Engineer: A lone tryptophan sits among the phenylalanines of this site on the bacterial plasmid maintenance system killer protein. The binder is a 94-residue helical minibinder.

Target: MIKSFGDKETENVFYDGKSKKLPSDILSRAAKILDRINAADTTDFLRLPPSQRPHKFFGCLEGFWSISINMQWRIIFWFEESDAFDVEIVDYH

Starting binder: NNFKNYKGSFVIYLLEFLFEKVEELEKYDENSVKDLKIMIKKLKEYIKELDEVYELAEKRGKASGMTKRIYKEIKSALEEQIEIYKKRIKELEN

Here is the predicted structure of the unmutated complex.
Amino acid sequence: MIKSFGDKETENVFYDGKSKKLPSDILSRAAKILDRINAADTTDFLRLPPSQRPHKFFGCLEGFWSISINMQWRIIFWFEESDAFDVEIVDYH
Amino acid sequence: NNFKNYKGSFVIYLLEFLFEKVEELEKYDENSVKDLKIMIKKLKEYIKELDEVYELAEKRGKASGMTKRIYKEIKSALEEQIEIYKKRIKELEN
């Protein structure tokens, strides 16, 4: 389950499917991804985890997830025991 | 890239910073005292750059939650690596 949000706009998208500050064309896809994160349905997510990088400094990012919405936008969060923390929609460029 | 002009997420910037700086260090020889000293100097420079990025995040009201956690984790890892290399120099010189 999602236990916390990194900002108000992500929270608004999760509960209301709306945001005045985020591009309207990503909101439907972002809301669907957030619903899957809340359900711990991560089976086909393309993660950008430190586990696929050189292990130097790598342990400091354990549990970090970055999931693409599109080429520009991502959802980032810490994932521990099926719970997601500090869930935030971010500009990747 | 120029972090002062960066308009995206500070979290993403910090992650890309870490990966680029780790890659820069991979060309050095950890069995060379000369190279270890260079790597320590570079790590200290990276910490200064990291602190500057985080200070900018604070000034923009963005220095909480994920940004703060990532900054703390990266800084601690860079500091630990400096100590590892200092110990390695002592081993090679003895």
């Amino acid at each position: 389950m999602i236990k916390s949000f990194g900002d108000k706009e992500t929270e608004n998208v999760f509960y209301d499917g709306k945001s005045k500050k985020l591009p309207s064309d990503i909101l439907s896809r972002a809301a669907k991804i957030l619903d899957r994160i809340n359900a711990a349905d991560t089976t086909d997510f393309l993660r950008l985890p430190p586990s696929q990088r050189p292990h130097k400094f790598f342990g400091c990012l354990e549990g970090f997830w970055s999931i693409s919405i599109n080429m520009q936008w991502r959802i980032i969060f810490w994932f521990e025991e099926s719970d997601a923390f500090d869930v935030e929609i971010v500009d990747y460029h | 890239n120029n972090f002062k002009n960066y308009k995206g997420s500070f979290v993403i910037y910090l992650l890309e910073f870490l990966f680029e700086k780790v890659e820069e260090l991979e060309k050095y020889d950890e069995n060379s005292v000369k190279d270890l000293k260079i790597m320590i100097k570079k790590l200290k420079e990276y910490i200064k750059e990291l602190d500057e990025v985080y200070e900018l995040a604070e000034k923009r009201g963005k220095a909480s939650g994920m940004t703060k956690r990532i900054y703390k984790e990266i800084k601690s890892a860079l500091e630990e690596q400096i100590e590892i290399y200092k110990k390695r120099i002592k081993e090679l010189e003895n």

Analyst: All structures and binding outcomes here are computed, not measured. Each variant edits the parent, the best binder so far, and is compared with it.

Engineer: With Y6N and R69Y, is the complex more or less stable?

Analyst: Less stable, by prediction. The binder's loop residue Y6 only grazes the target, while R69 on helix 3 rests on target W78 and forms a salt bridge with E80. Tyrosine lacks that charge, but without a reliable pose the cause stays open.

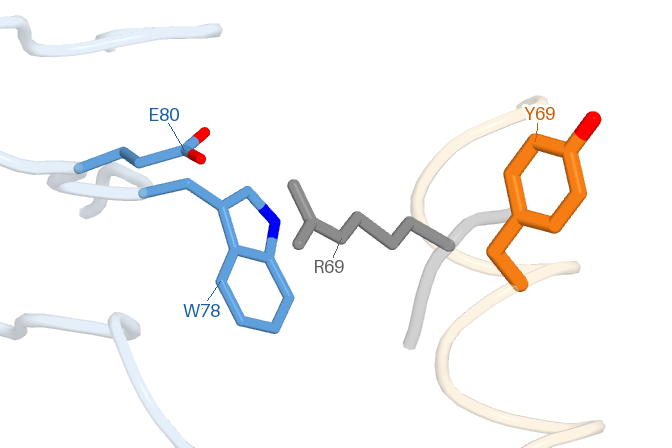
R69Y near target W78 and E80, with the old side chain gray, the new orange and target residues blue. These views use one predicted model apiece and draw its polar contacts as dashes; the description keeps to bonds found in a majority of the models.

Engineer: Is M66E worth keeping?

Analyst: No, predicted binding declines. M66 on helix 3 nestles among target F64, I76, F77, W78 and D86. The variant's placement is uncertain, but a carboxylate probably suits neither the greasy pocket nor the aspartate.

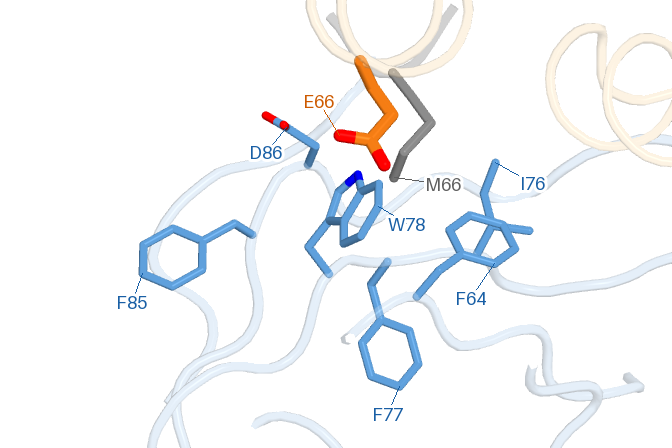
M66E laid onto the parent's pose, near target F64, I76 and W78.

Engineer: Do R69P and L78K gain or lose affinity?

Analyst: They are predicted to lose heavily, and no dependable pose emerges. Proline may disrupt helix 3, while lysine puts a charge where leucine meets target F57. Either could be responsible.

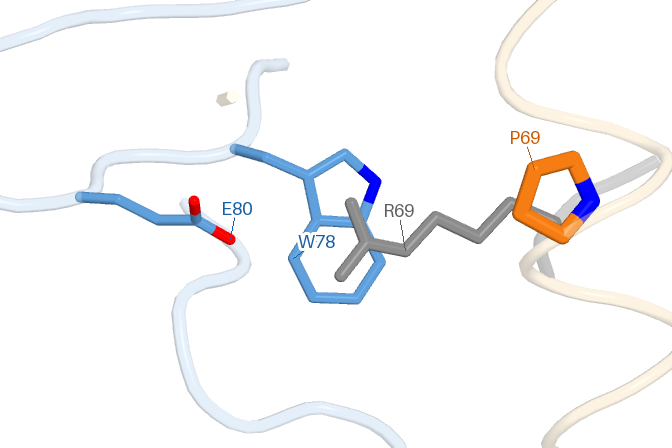
R69P laid onto the parent's pose, near target W78 and E80.

Engineer: How stable is the complex with E26D and R69H?

Analyst: About equally stable in the model. Binder position 26 stays marginal. H69 keeps target W78 but drops the E80 salt bridge, suggesting that bridge is dispensable. Binder L18 also leaves target F57. The parent stays.

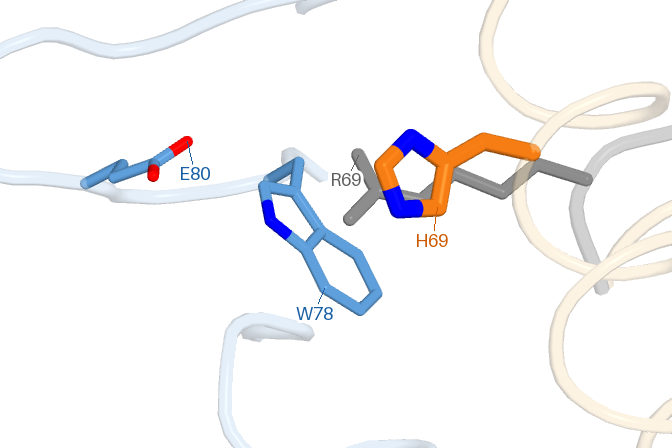
R69H beside target W78 and E80.

Engineer: Are L18M and F19V worth adopting?

Analyst: Not especially; predicted binding barely changes. On helix 1, methionine takes over leucine's hydrophobic contact with target F57. Valine meets target Q52, whereas phenylalanine skims R53 and L61.

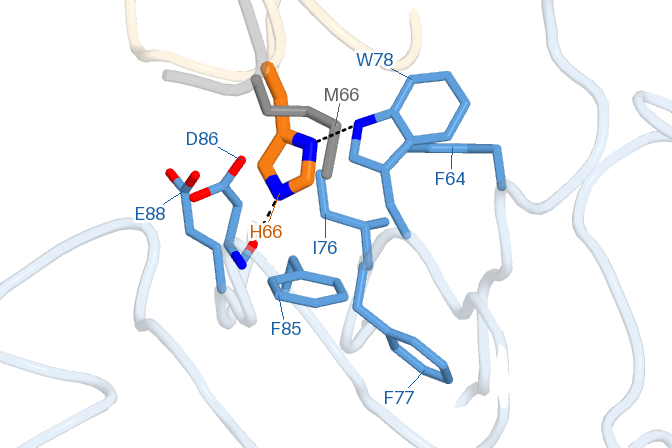
L18M and F19V near target Q52, R53, F57 and L61.

Engineer: What happens to affinity with L43F and M66H, which precede that pair in the series and share its parent?

Analyst: It is expected to fall. L43 on helix 2 only brushes target F57, whereas M66 fills a largely hydrophobic pocket. The more polar histidine is the likelier culprit, though the edits are paired and the pose unresolved.

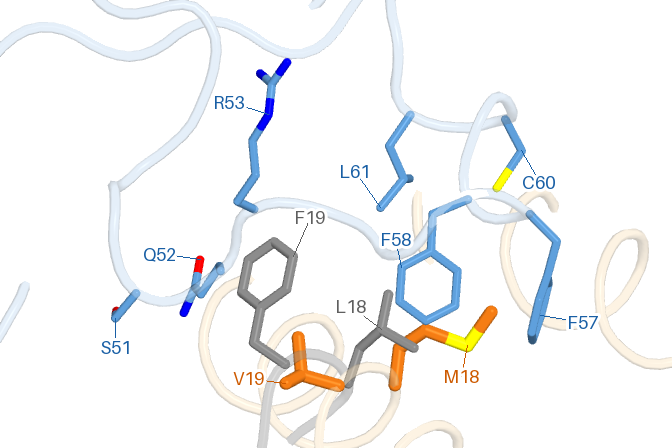
M66H near target F64, I76 and W78.

Engineer: Do S9W and R69W make the complex more or less stable?

Analyst: Less stable, as modelled. The binder's loop residue S9 lies against target V90 and hydrogen-bonds to D91, backbone to backbone. Tryptophan could crowd either this spot or target W78, but no trustworthy pose shows which.

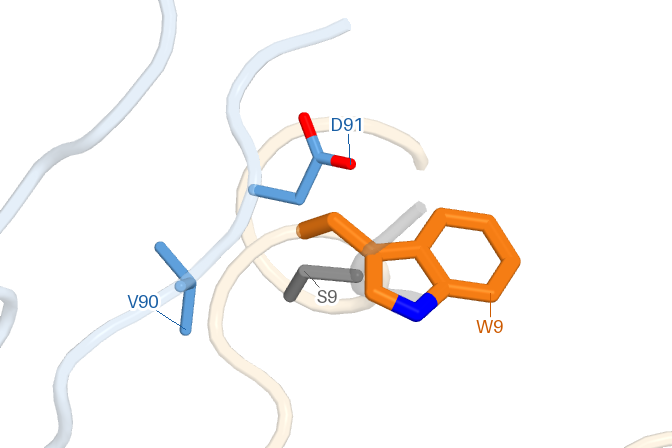
S9W laid onto the parent's pose, near target V90 and D91.

Engineer: Would you keep E16L with A77L?

Analyst: No, computed binding weakens. E16 grazes target Y92, and A77 sits against target F57 and C60. The variant cannot be placed reliably, so contacts don't explain the loss.

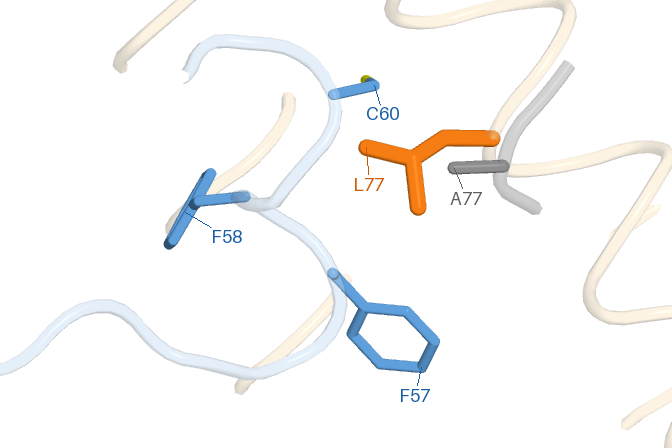
A77L near target F57, F58 and C60.

Engineer: Is affinity likely to rise or fall with S9T and R69K?

Analyst: It is predicted to fall, again without a settled pose. Threonine's branch might disturb the backbone pairing with target D91, or lysine might cover target W78 less well than arginine's flat tip.

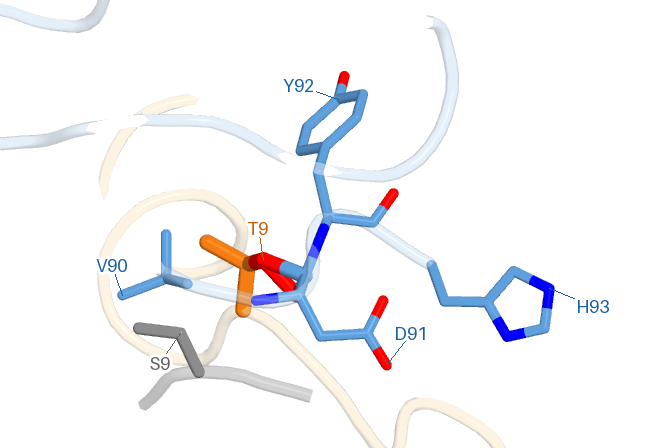
S9T near target V90, D91 and Y92.

Engineer: What does E73V do to the stability of the complex?

Analyst: It makes the modelled complex far more stable, and this variant becomes the parent. Glutamate on helix 3 touches target C60; valine reaches W78 too. Removing a charge from this hydrophobic surface plausibly explains the gain. Binder L18, E26 and G65 also pick up target L61, R53 and G6 respectively, while binder V11 leaves target F64.

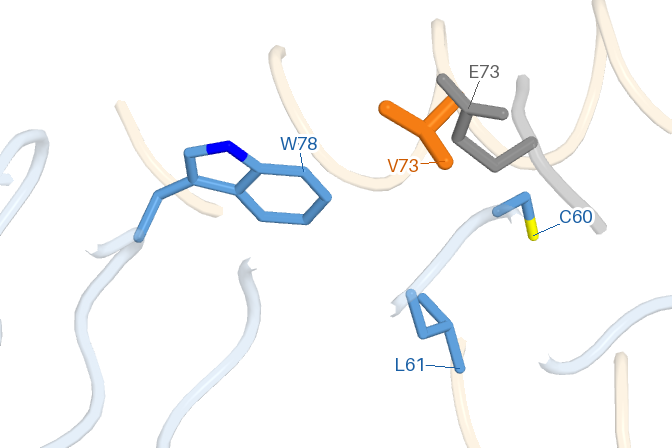
E73V near target C60, L61 and W78.

Engineer: Do V11A and L78F earn a place?

Analyst: Yes, predicted binding improves, and both carry forward. Alanine largely withdraws from target I76, while phenylalanine keeps leucine's contact with target F57. Aromatic pairing may help, but neither edit is isolated. The salt bridge to target R53 disappears.

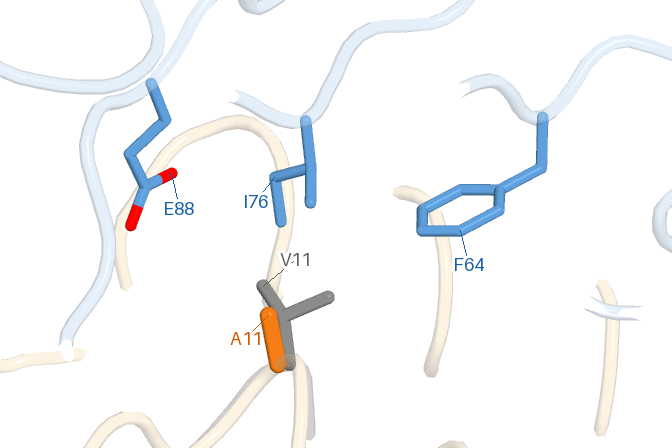
V11A near target F64, I76 and E88.

Engineer: Do L18D and E30K gain or lose affinity?

Analyst: A large loss is predicted. L18 covers target F58 and L61; aspartate hydrogen-bonds to the F58 backbone but abandons L61, and probably pays for burying its charge. In the binder's loop, E30K also breaks a salt bridge with target K56.

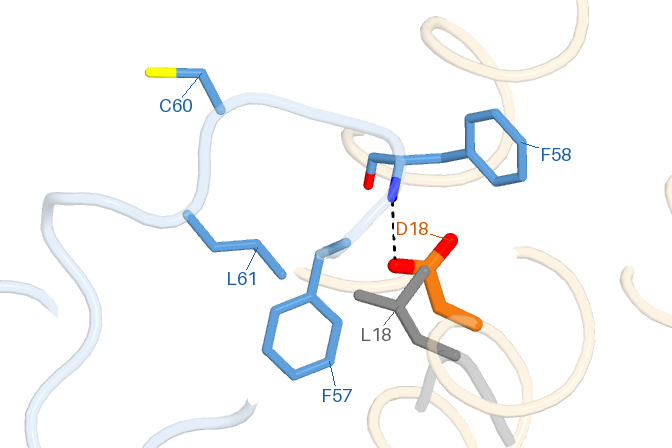
L18D near target F57, F58 and L61.

Engineer: Is the complex more or less stable with E26K and E30M?

Analyst: Less stable, by prediction. Position 26 still touches target H55, but methionine cannot replace the bridge to target K56. Trading two acids for a base and a neutral residue near this basic stretch is a plausible cause.

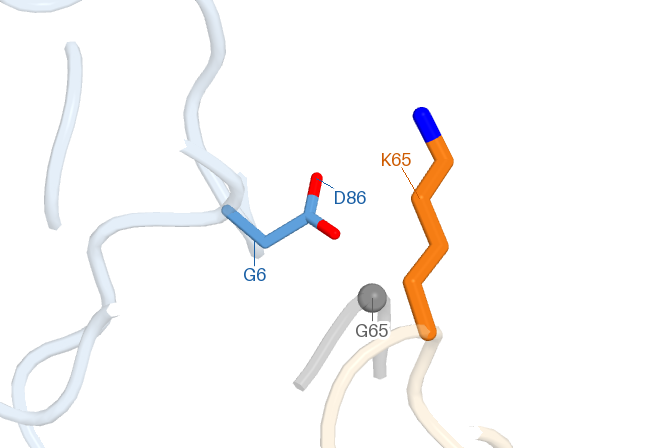
E26K near target R53 and H55.

Engineer: Just before that variant come G65K and V73D, on the same parent. Are they worth keeping?

Analyst: No, predicted binding drops sharply. K65 meets target D86 but loses glycine's backbone bond to target G6. D73 puts an acid back against target C60, which I suspect costs more, given E73V.

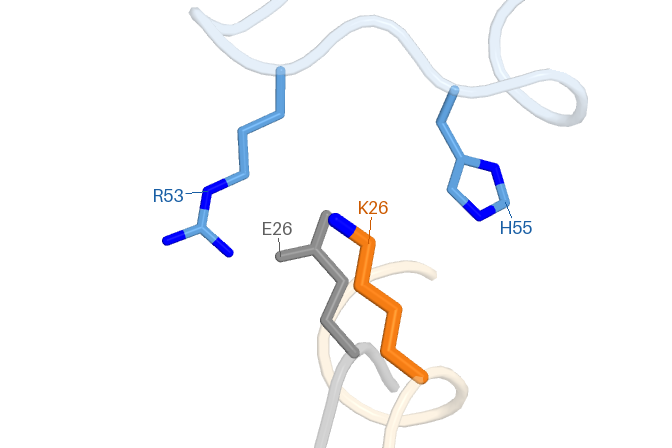
G65K near target G6 and D86.

Engineer: Does I12V gain or lose affinity?

Analyst: Likely neither; predicted affinity holds, and the parent stays. The shorter side chain on helix 1 still reaches target V90 and Y92, so the extra carbon seems unnecessary.

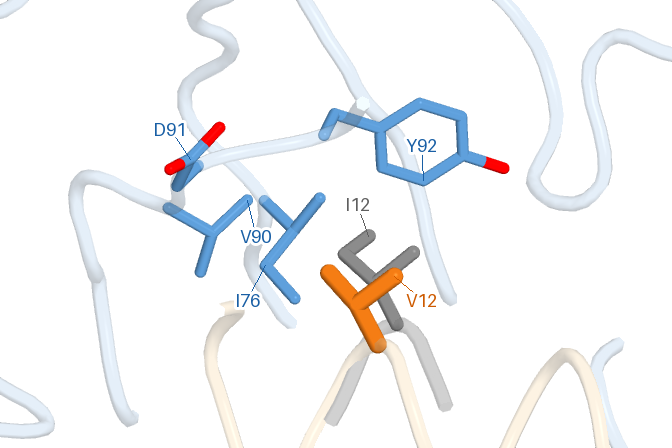
I12V near target V90 and Y92.

Engineer: How stable is the complex with E26D alone?

Analyst: About equally stable, as computed. Aspartate on helix 1 turns a simple contact with target H55 into a hydrogen bond and adds a salt bridge to R53. Competition from water may cancel the benefit. It isn't carried forward.

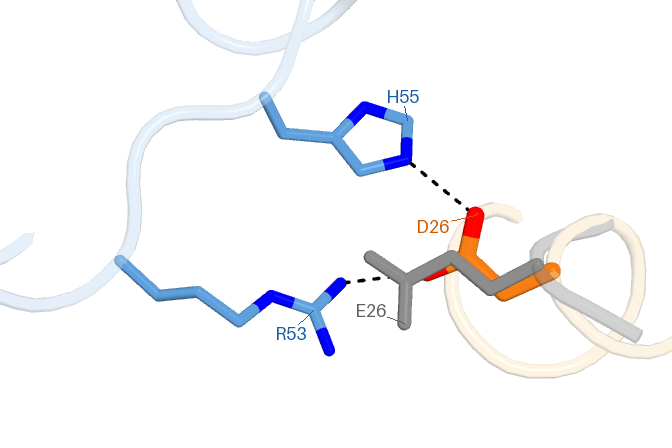
E26D near target R53 and H55.

Engineer: Are G65K and T67A worth adopting?

Analyst: Not especially; predicted binding hardly moves. Here K65 keeps the backbone bond to target G6 and touches D86, while position 67 stays off the target. That tolerance points toward V73D as the earlier problem.

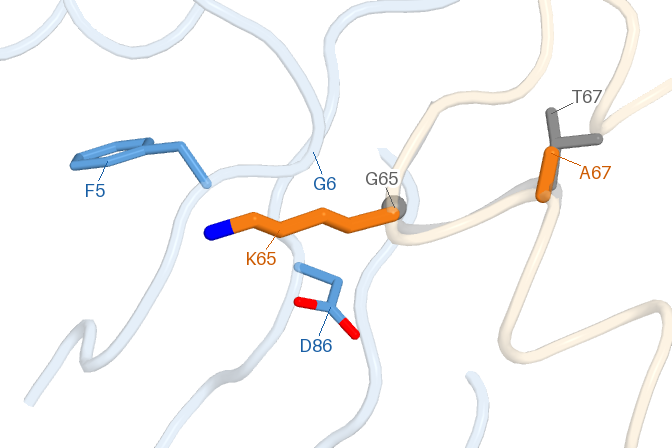
G65K and T67A near target F5, G6 and D86.

Engineer: Which way does affinity go with T67A and A77L?

Analyst: Up, by prediction, giving a new parent. A67 just grazes target E88, while leucine offers more hydrophobic surface than alanine to target F57 and C60. Neither edit is isolated. The earlier loss with A77L may reflect its partner E16L or the different parent, which still carries E73.

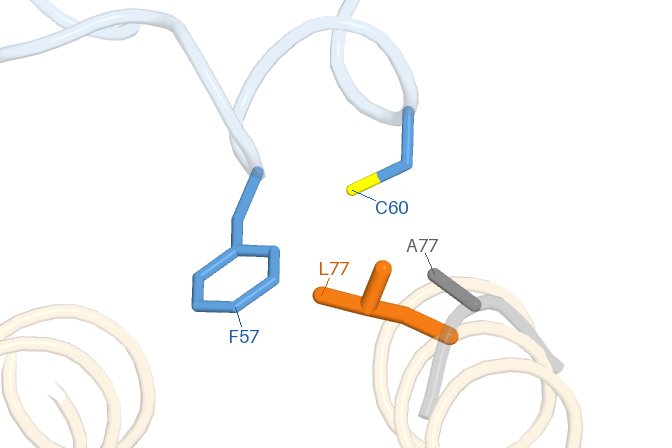
A77L near target F57 and C60.

Engineer: Does S76K make the complex more or less stable?

Analyst: About equally stable in the model, so the parent stays. Neither residue at this helix 3 position makes lasting contact with the target.

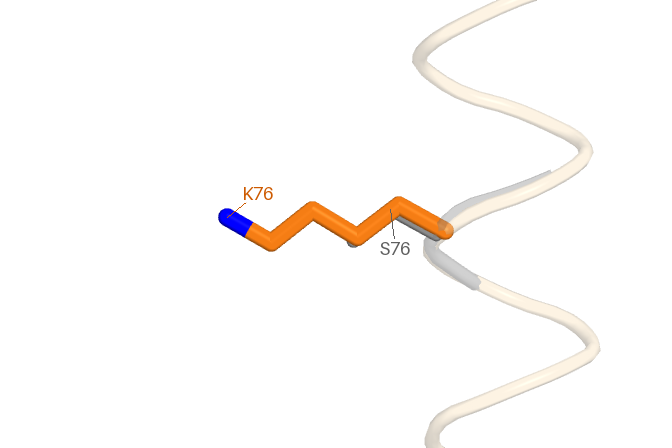
S76K, with no target residue close enough to draw.

Engineer: Which design comes out best, and what does this target want?

Analyst: The best carries V11A, T67A, E73V, A77L and L78F, and is predicted to bind far better than the start.

Final binder: NNFKNYKGSFAIYLLEFLFEKVEELEKYDENSVKDLKIMIKKLKEYIKELDEVYELAEKRGKASGMAKRIYKVIKSLFEEQIEIYKKRIKELEN

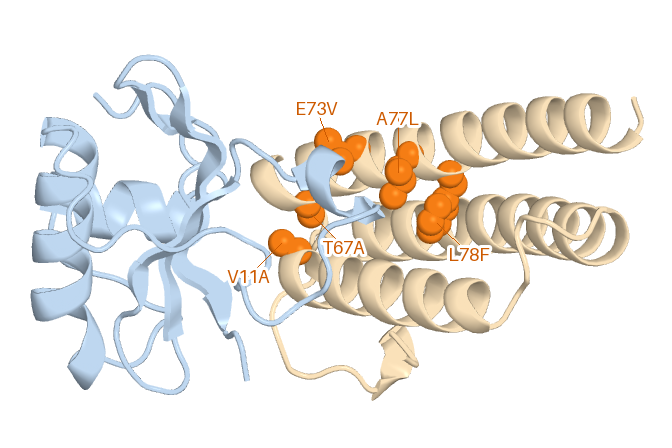
The final complex, target pale blue and binder pale orange, with side chains that differ from the start as orange spheres.

Analyst: The predictions favor a continuous hydrophobic face across two helices. On helix 3, binder M66 fills the pocket by target F64, I76 and F77, while I70, V73 and L77 cover target F64, C60 and F57. On helix 1, binder I12 meets target V90 and Y92, with valine also tolerated, and L15, L18, F19 and V22 cover target L48, P49, F57, F58 and L61.

At the rim, they favor keeping binder S9 paired with the backbone of target D91, and arginine, or possibly histidine, at 69 against target W78. They argue against acids at binder positions 18, 66 and 73, proline within helix 3, and more positive charge at 26 and 30. The evidence is firmest at 66 and 73, where single edits isolate the effect.